Side-chain edits in an antibody Fv against a BrnT family toxin

The binder covers a surface of a Burkholderia BrnT family toxin where a short helix presents hydrophobic and charged side chains together, flanked by loops that carry acidic residues. The binder is an antibody Fv, and its variants are ranked in turn against the current lead, the best design up to that point. All structures and binding outcomes here are computed rather than measured.

Target sequence: MFLHPQLIPAPFVFDAAKDLANQLKHGISLRLAEFADWNDARAWPDERRDYGEPRWICVVPIDARLHVAVVVPRDGALRVVSLRKANNREIDRYDQDR

Starting Fv: VH: EVQLVQSGAEVKKPGSSVKVSCKASGYTSDDYRISWVRQAPGQGLEWMGVIVSELNELNYAQKFQGRVTITADESTSTAYMELSSLRSEDTAVYYCARREPRSKNGVPYWGQGTLVTVSS VL: NFMLTQPHSVSESPGKTVTISCTRSSGNIRIRIKQWYQQRPGSAPTTVIYEGTKRPSGVPDRFSGSIDSSSNSASLTISGLKTEDEADYYCQSHDGSVGEVVFGGGTKLTVL

The predicted pose of the binder on its target:
Amino acid sequence: MFLHPQLIPAPFVFDAAKDLANQLKHGISLRLAEFADWNDARAWPDERRDYGEPRWICVVPIDARLHVAVVVPRDGALRVVSLRKANNREIDRYDQDR
Amino acid sequence: EVQLVQSGAEVKKPGSSVKVSCKASGYTSDDYRISWVRQAPGQGLEWMGVIVSELNELNYAQKFQGRVTITADESTSTAYMELSSLRSEDTAVYYCARREPRSKNGVPYWGQGTLVTVSS
Amino acid sequence: NFMLTQPHSVSESPGKTVTISCTRSSGNIRIRIKQWYQQRPGSAPTTVIYEGTKRPSGVPDRFSGSIDSSSNSASLTISGLKTEDEADYYCQSHDGSVGEVVFGGGTKLTVL
């Protein structure tokens, strides 16, 4: 299911500890989500664990490069908890959708 | 409100390098993202690459890989594009373009352009 | 690897409506069309449509962008044509497979 722009009009929030961890692990800041093309996002529920609240895995272009973001909708905002570049399999799947 | 002011026109010899600057004036965000696009005389627009400041998301067009270097200085709100091993085909107007983050408005806007002429 | 094809030129009279097409050779146009730019002679480009259909502040509502998935194209429509609309117009998309930005070849609009 794609996240429609009207379904994610909420501002992004970034936890400083999560952002630092993401920079150490993936070499990029969570704040790059501010430049993502969310109109083109493809998303599905993150059911790898019971996190106590909904999590969404989103494949989304940033500067023409596909990325994978994990977001948590909460309190009228979208909390970005991780962000990384998409791998080749994810890119191929995204390009063939529809 | 935000203006991108580029460095002045340059005349260069083949085989040399050029470094074009792009300074944001007026209001700016902490995240500084600059794309570079060129336009040869009478031709269309050609994308060269993009940088998001010290977050180091760099992406170069394959055509320019190895010849182009895009950098930024957050303290002066200035981005730079350096193109090396210049040829006559690199004669063009070079533009910078900036996009604000989504939380601001996300609209891209352009600098005035810098003419670089490569001749003997 | 794909191309964005625009008509080389279009013309129309003041007060009329013109549509400029942008057709992607492969992939889904709806997902990846981002921008339309206007460039008057001797000037830098300016954005007239972003995020596919949105207008920046200061761009008249007679400029509109649309997507047609059945023909794999996007269109810029200018109604109530004015002589100051005479310019070159470029569409822009992404090539997500290589992480590059692609421009259309440009369309010269003449207002007669």

Numbering runs sequentially along each chain, without a standard antibody scheme. In the starting model, the heavy-chain loops gather around target R31, L32, E34 and F35 on the helix and reach target D63 in a loop. The light chain meets target D37, P61 and A64.

1. What does heavy-chain R99M do in CDR-H3? The predicted effect is negative. The arginine only grazes target F35 and A36, yet with methionine the complex cannot be placed reliably. Such faint contacts do not explain the loss, though the charge may matter near an acidic surface. The starting design remains the current lead.

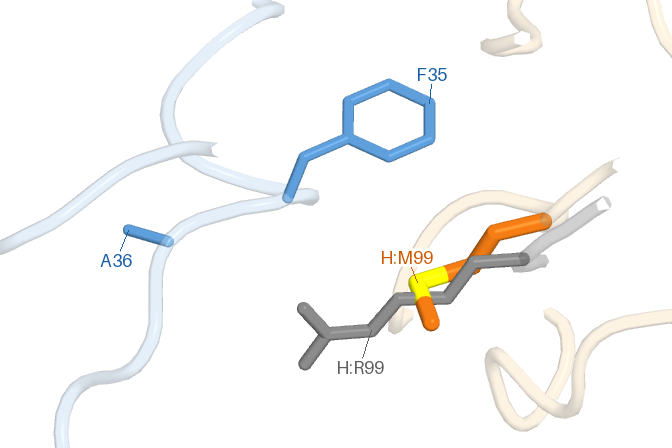
Heavy-chain R99M near target F35 and A36, with the old side chain gray, the new one orange and target residues blue. The close-ups each come from a single predicted structure, whose polar contacts are dashed; the text follows the consensus of the predictions, so the two can differ.

2. How do heavy-chain R33T and light-chain K34R fare together? The variant comes out ahead in the prediction and becomes the current lead. In CDR-H1, threonine still rests on target F35 but gives up the salt bridge to target D63. In CDR-L1, the bridge to target D37 gives way to faint contact with target N39 and D40. Meanwhile, heavy-chain V52 gains packing on target F35, heavy-chain L55 reaches target R31, and heavy-chain R99 hydrogen-bonds to the backbone of target F35. A closer fit around the helix may outweigh the lost bridges, but neither edit can be credited alone.

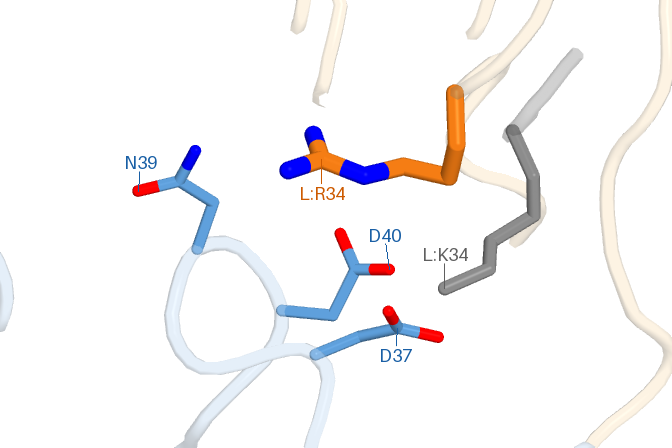
Light-chain K34R with target D37, N39 and D40.

3. What follows from heavy-chain D31L in CDR-H1? Predicted affinity is higher, and the edit is carried forward. Aspartate forms a salt bridge with target R31 and touches target F35, whereas leucine lies across target R31, E34 and F35. Arginine and glutamate have nonpolar stems, which together with the phenyl ring probably make a good seat for a hydrophobic side chain.

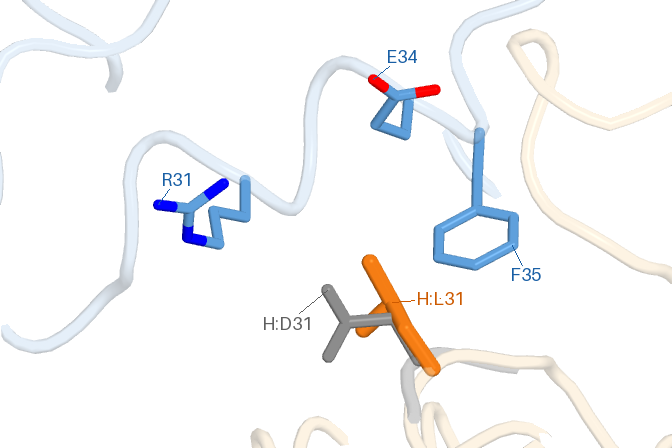
Heavy-chain D31L with target R31, E34 and F35.

4. What happens with heavy-chain R102V in CDR-H3? The variant underperforms in silico. Arginine hydrogen-bonds to the backbone of target I8 and A10 and lies against target F12 and W38. Valine keeps only the backbone-to-backbone bond with target E34, and neighbouring heavy-chain S103 loses its backbone bond to that residue. Valine seems to lack both the reach and the hydrogen-bond donors this spot favors.

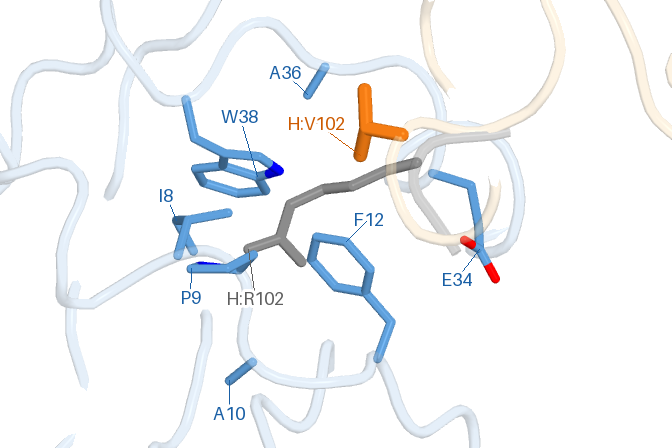
Heavy-chain R102V with target I8, A10, F12, E34 and W38.

5. Where does heavy-chain L55V with light-chain E51T rank? It comes out far behind in the prediction. In CDR-H2, leucine spans target S29, R31 and L32, but valine reaches only S29. In CDR-L2, the backbone hydrogen bond to target N39 disappears. Heavy-chain D30 gains a salt bridge to target R31, while other contacts with target I28, E34 and D63 are lost. Thinner coverage of the helix is a plausible cause, though either edit could contribute.

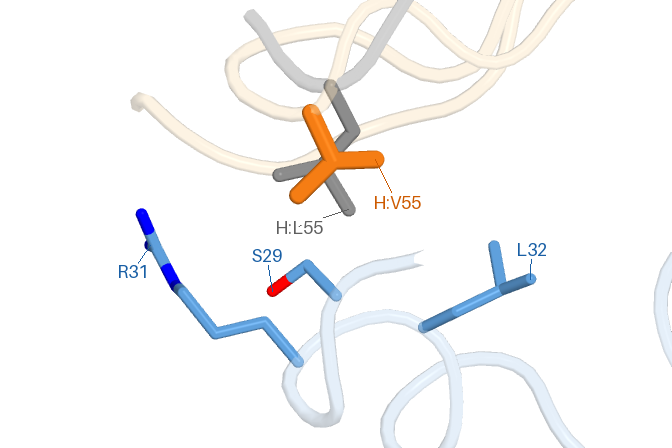
Heavy-chain L55V with target S29, R31 and L32.

6. What comes of heavy-chain P101L plus light-chain G99D? The predicted effect is strongly negative, and no dependable binding arrangement emerges. In the current lead, the CDR-H3 proline sits against target E34 and F35, and the CDR-L3 glycine skims target D63, A64 and R65. Replacing proline or glycine can reshape a loop, and the aspartate might also be repelled by target D63.

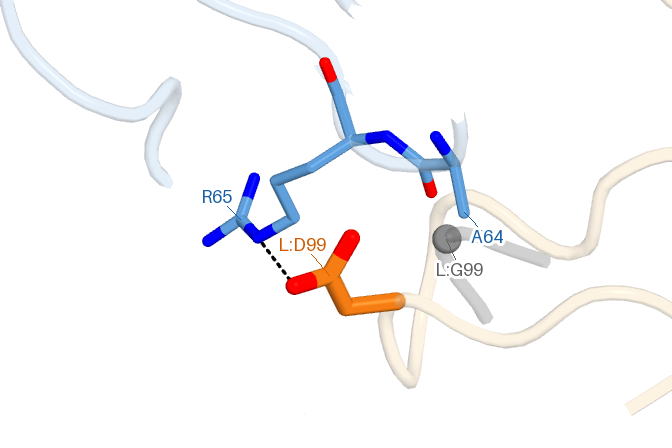
Light-chain G99D with target A64 and R65.

7. How does CDR-H2 respond to heavy-chain V52A and N59S? Predicted affinity is much lower. Valine packs against target L32 and F35, and asparagine hydrogen-bonds to the backbone of target D63. Neither replacement holds a steady contact, and heavy-chain E57 also leaves target I28. Both new side chains appear too short to span the gap.

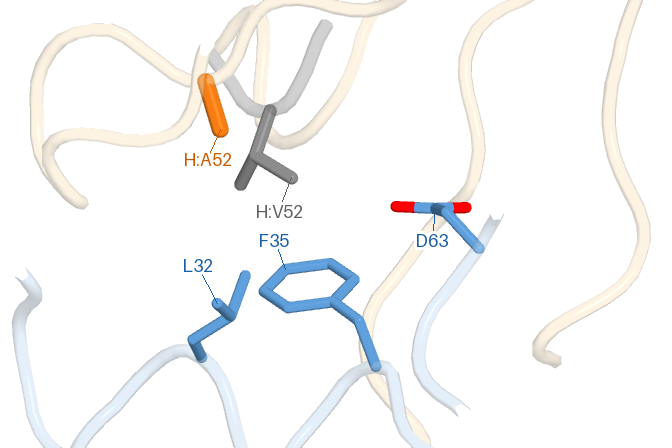
Heavy-chain V52A with target L32, F35 and D63.

8. What is the effect of heavy-chain R99L with light-chain R34S? The pair underperforms by a wide margin in silico. In the current lead, heavy-chain R99 lies against target F35, bonds to its backbone and forms a salt bridge with target D63, while light-chain R34 now pairs with target D37. Leucine merely brushes target F35, and serine has no lasting contact. The binder shifts, losing packing on target L32 and E34. Removing both positive charges probably loosens its hold on the acidic loops.

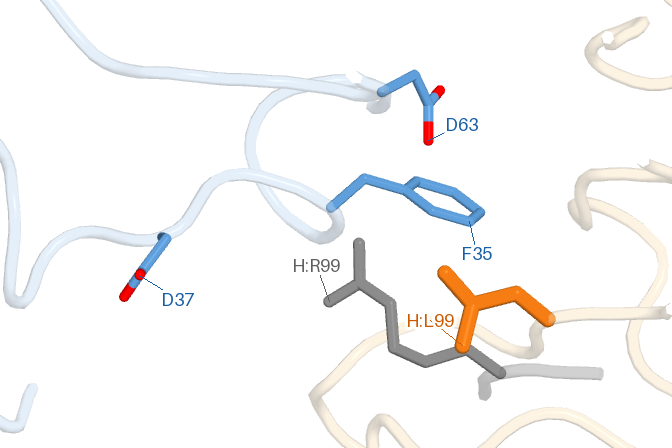
Heavy-chain R99L with target F35, D37 and D63.

9. How do light-chain E51R and G99P compare with the current lead? They come out far behind in the prediction. The new arginine trades a backbone bond with target N39 for salt bridges to target D37 and D40, and proline only grazes target A64. The binder moves, gaining light-chain contacts with target Y94 and D95 but losing heavy-chain contacts with target L32 and D63. The added bridges apparently fail to repay that displacement, whichever edit drives it.

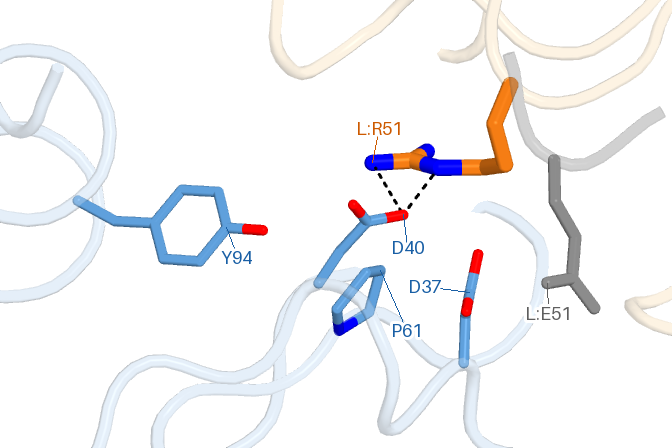
Light-chain E51R with target D37, D40, P61 and Y94, the old binder laid onto the new pose.

10. What do heavy-chain L31A and R99Q do together? Predicted affinity is lower. Alanine keeps contact with target F35 but no longer covers target R31 or E34. Glutamine, although polar, reproduces neither the bond to the backbone of target F35 nor the bridge to target D63. Packing elsewhere on target I28, S29 and E34 also fades, so both edits may contribute to a looser fit.

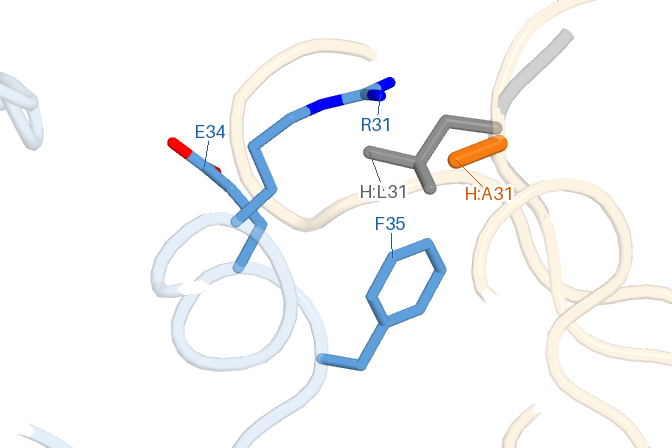
Heavy-chain L31A with target R31, E34 and F35.

11. What results from heavy-chain Y32V and V52L? The predicted effect is negative and large. Position 32 skims target F35 before and after, and position 52 still packs against target L32 and F35. The contacts do not explain this outcome, although the tyrosine might support the shape of CDR-H1, or leucine might fit less well.

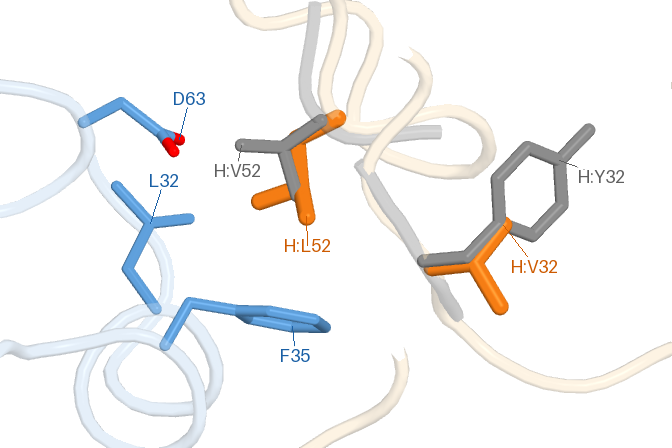
Heavy-chain V52L and Y32V with target L32, F35 and D63.

12. How does heavy-chain R99Y with light-chain D95F fare? It underperforms badly in silico, with no reliable placement on the target. The CDR-L3 aspartate has only a glancing contact with target A64, whereas the arginine engages target F35 and D63. Tyrosine cannot supply that salt bridge. This fits a preference for arginine, though the phenylalanine may do harm of its own.

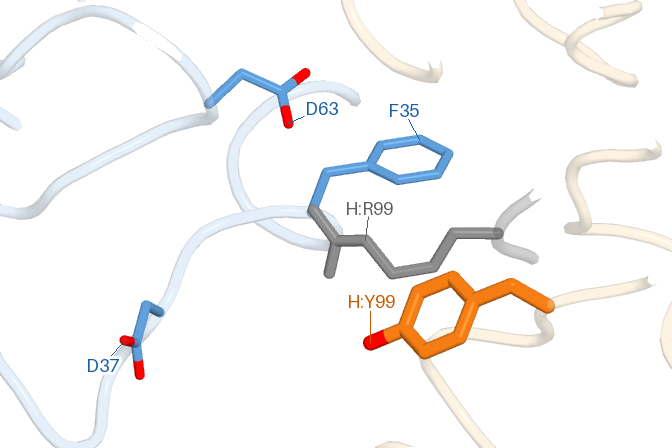
Heavy-chain R99Y with target F35, D37 and D63.

13. What does light-chain N28Q do in CDR-L1? Predicted affinity is about the same, and the edit is not kept. Asparagine lightly touches target R98, and glutamine lightly touches target D95 and R98. A slightly longer amide at the rim of the interface seems to matter little.

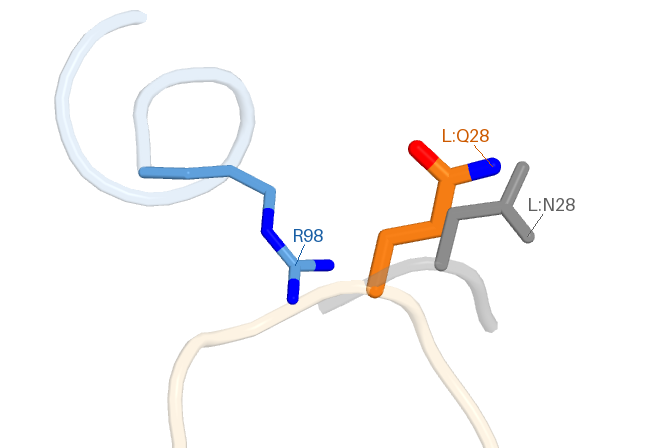
Light-chain N28Q with target R98.

14. Where do light-chain E51L and E100L leave the design? It comes out far behind in the prediction, and its position on the target becomes uncertain. Light-chain E51 bonds through its backbone to target N39, while light-chain E100 in CDR-L3 scarcely meets target A64. These modest contacts do not account for so large a drop; the leucines may suit their polar surroundings poorly.

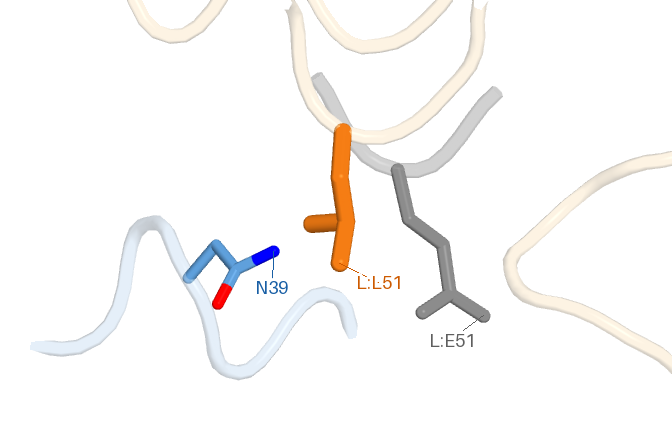
Light-chain E51L with target N39, the variant laid onto the earlier design's pose.

15. What happens with light-chain R34K and G96F? The variant outperforms the current lead in silico and replaces it. Lysine, the starting residue at position 34, keeps the salt bridge to target D37. In CDR-L3, glycine hardly reaches the target, but phenylalanine packs against target P61, A64, R65, L66 and Y94. Heavy-chain N59 moves its hydrogen bond from target D63 to R65, and other heavy-chain contacts with target D63 and E34 lapse. The ring plausibly helps by covering a largely nonpolar patch, though the two edits are not tested separately.

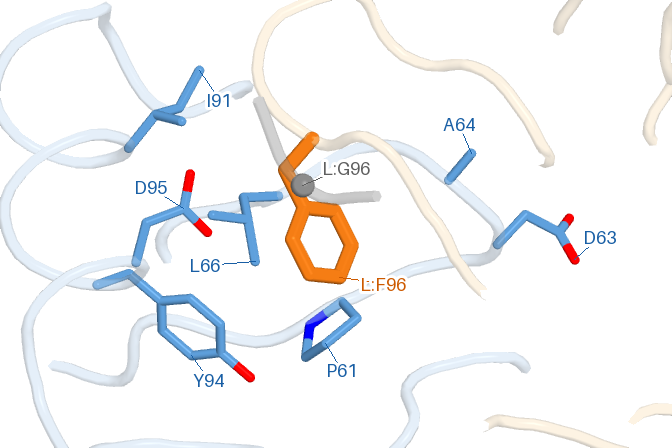
Light-chain G96F with target P61, A64, L66 and Y94.

16. How do heavy-chain L31I and light-chain E51D rank? They come out roughly level in the prediction, so the current lead stays. Isoleucine holds target R31 and F35 but loses target E34. Aspartate drops the hydrogen bond to target N39 and, like glutamate, sits near the like charge of target D37. Both edits preserve side-chain character, which may be why the pair is tolerated.

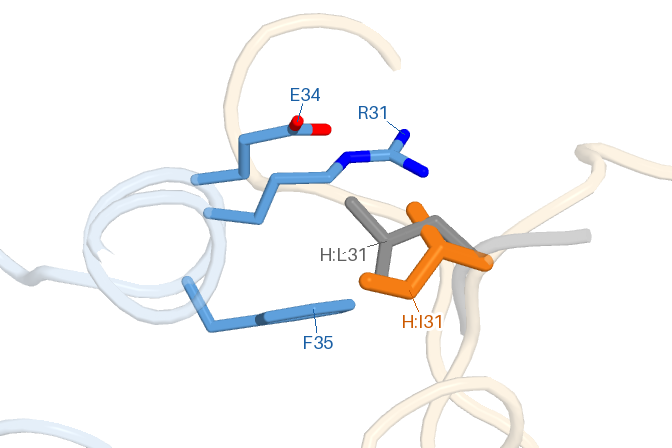
Heavy-chain L31I with target R31, E34 and F35.

17. What comes of heavy-chain L55W with light-chain F96M? Predicted affinity is far lower. Tryptophan meets target S29, R31 and L32 just as leucine does. Methionine retains target P61, A64, L66 and Y94 but loses target R65, and the heavy chain even gains contacts with target A10, F12 and H67. The contacts explain little here; the bulk of tryptophan or the loss of the rigid phenyl ring may spoil the fit.

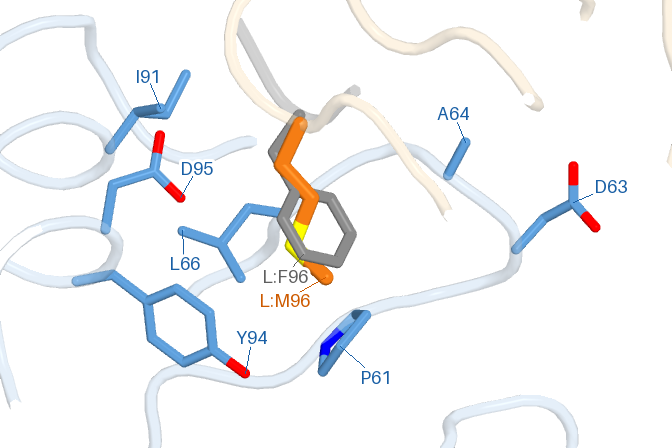
Light-chain F96M with target P61, A64, L66 and Y94.

The best design overall is variant 15, which comes out far ahead of the start in the prediction and has a confidently modelled interface. It carries heavy-chain D31L and R33T and light-chain G96F, with light-chain position 34 back at lysine.

Final Fv: VH: EVQLVQSGAEVKKPGSSVKVSCKASGYTSDLYTISWVRQAPGQGLEWMGVIVSELNELNYAQKFQGRVTITADESTSTAYMELSSLRSEDTAVYYCARREPRSKNGVPYWGQGTLVTVSS VL: NFMLTQPHSVSESPGKTVTISCTRSSGNIRIRIKQWYQQRPGSAPTTVIYEGTKRPSGVPDRFSGSIDSSSNSASLTISGLKTEDEADYYCQSHDFSVGEVVFGGGTKLTVL

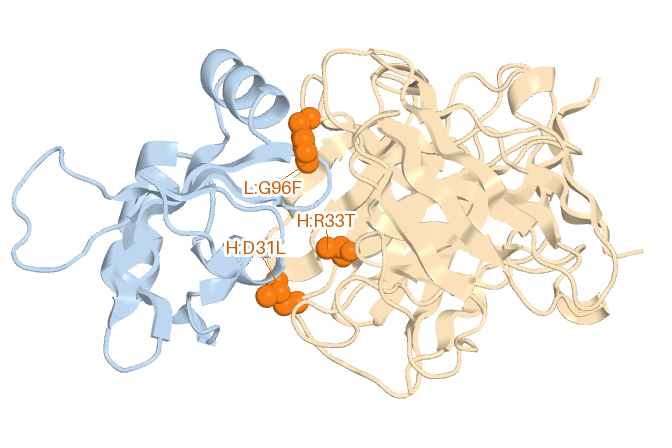
The whole final complex, with the target pale blue, the binder pale orange and side chains that differ from the start as orange spheres.

Against this target, the predictions favor close, mostly nonpolar packing around the helix bearing target R31, L32, E34 and F35. That means leucine or perhaps isoleucine at heavy-chain position 31, together with heavy-chain T33, V52, L55 and P101. On the second patch, around target P61, L66 and Y94, they favor the design with phenylalanine at light-chain position 96.

Around those patches, they favor well-placed positive side chains: heavy-chain R99 facing target D63, lysine or arginine at light-chain position 34 facing target D37, and the long heavy-chain R102, which pairs with target E34 in the final model.

The predictions argue against removing those charges, making heavy-chain positions 52 and 55 either smaller or larger, replacing heavy-chain P101 or light-chain G99, and giving up the acidic residue at light-chain position 51. Most of these warnings rest on paired edits, so they are less certain for any single position. Added salt bridges are not favored when they come at the cost of the heavy chain's seat on the target.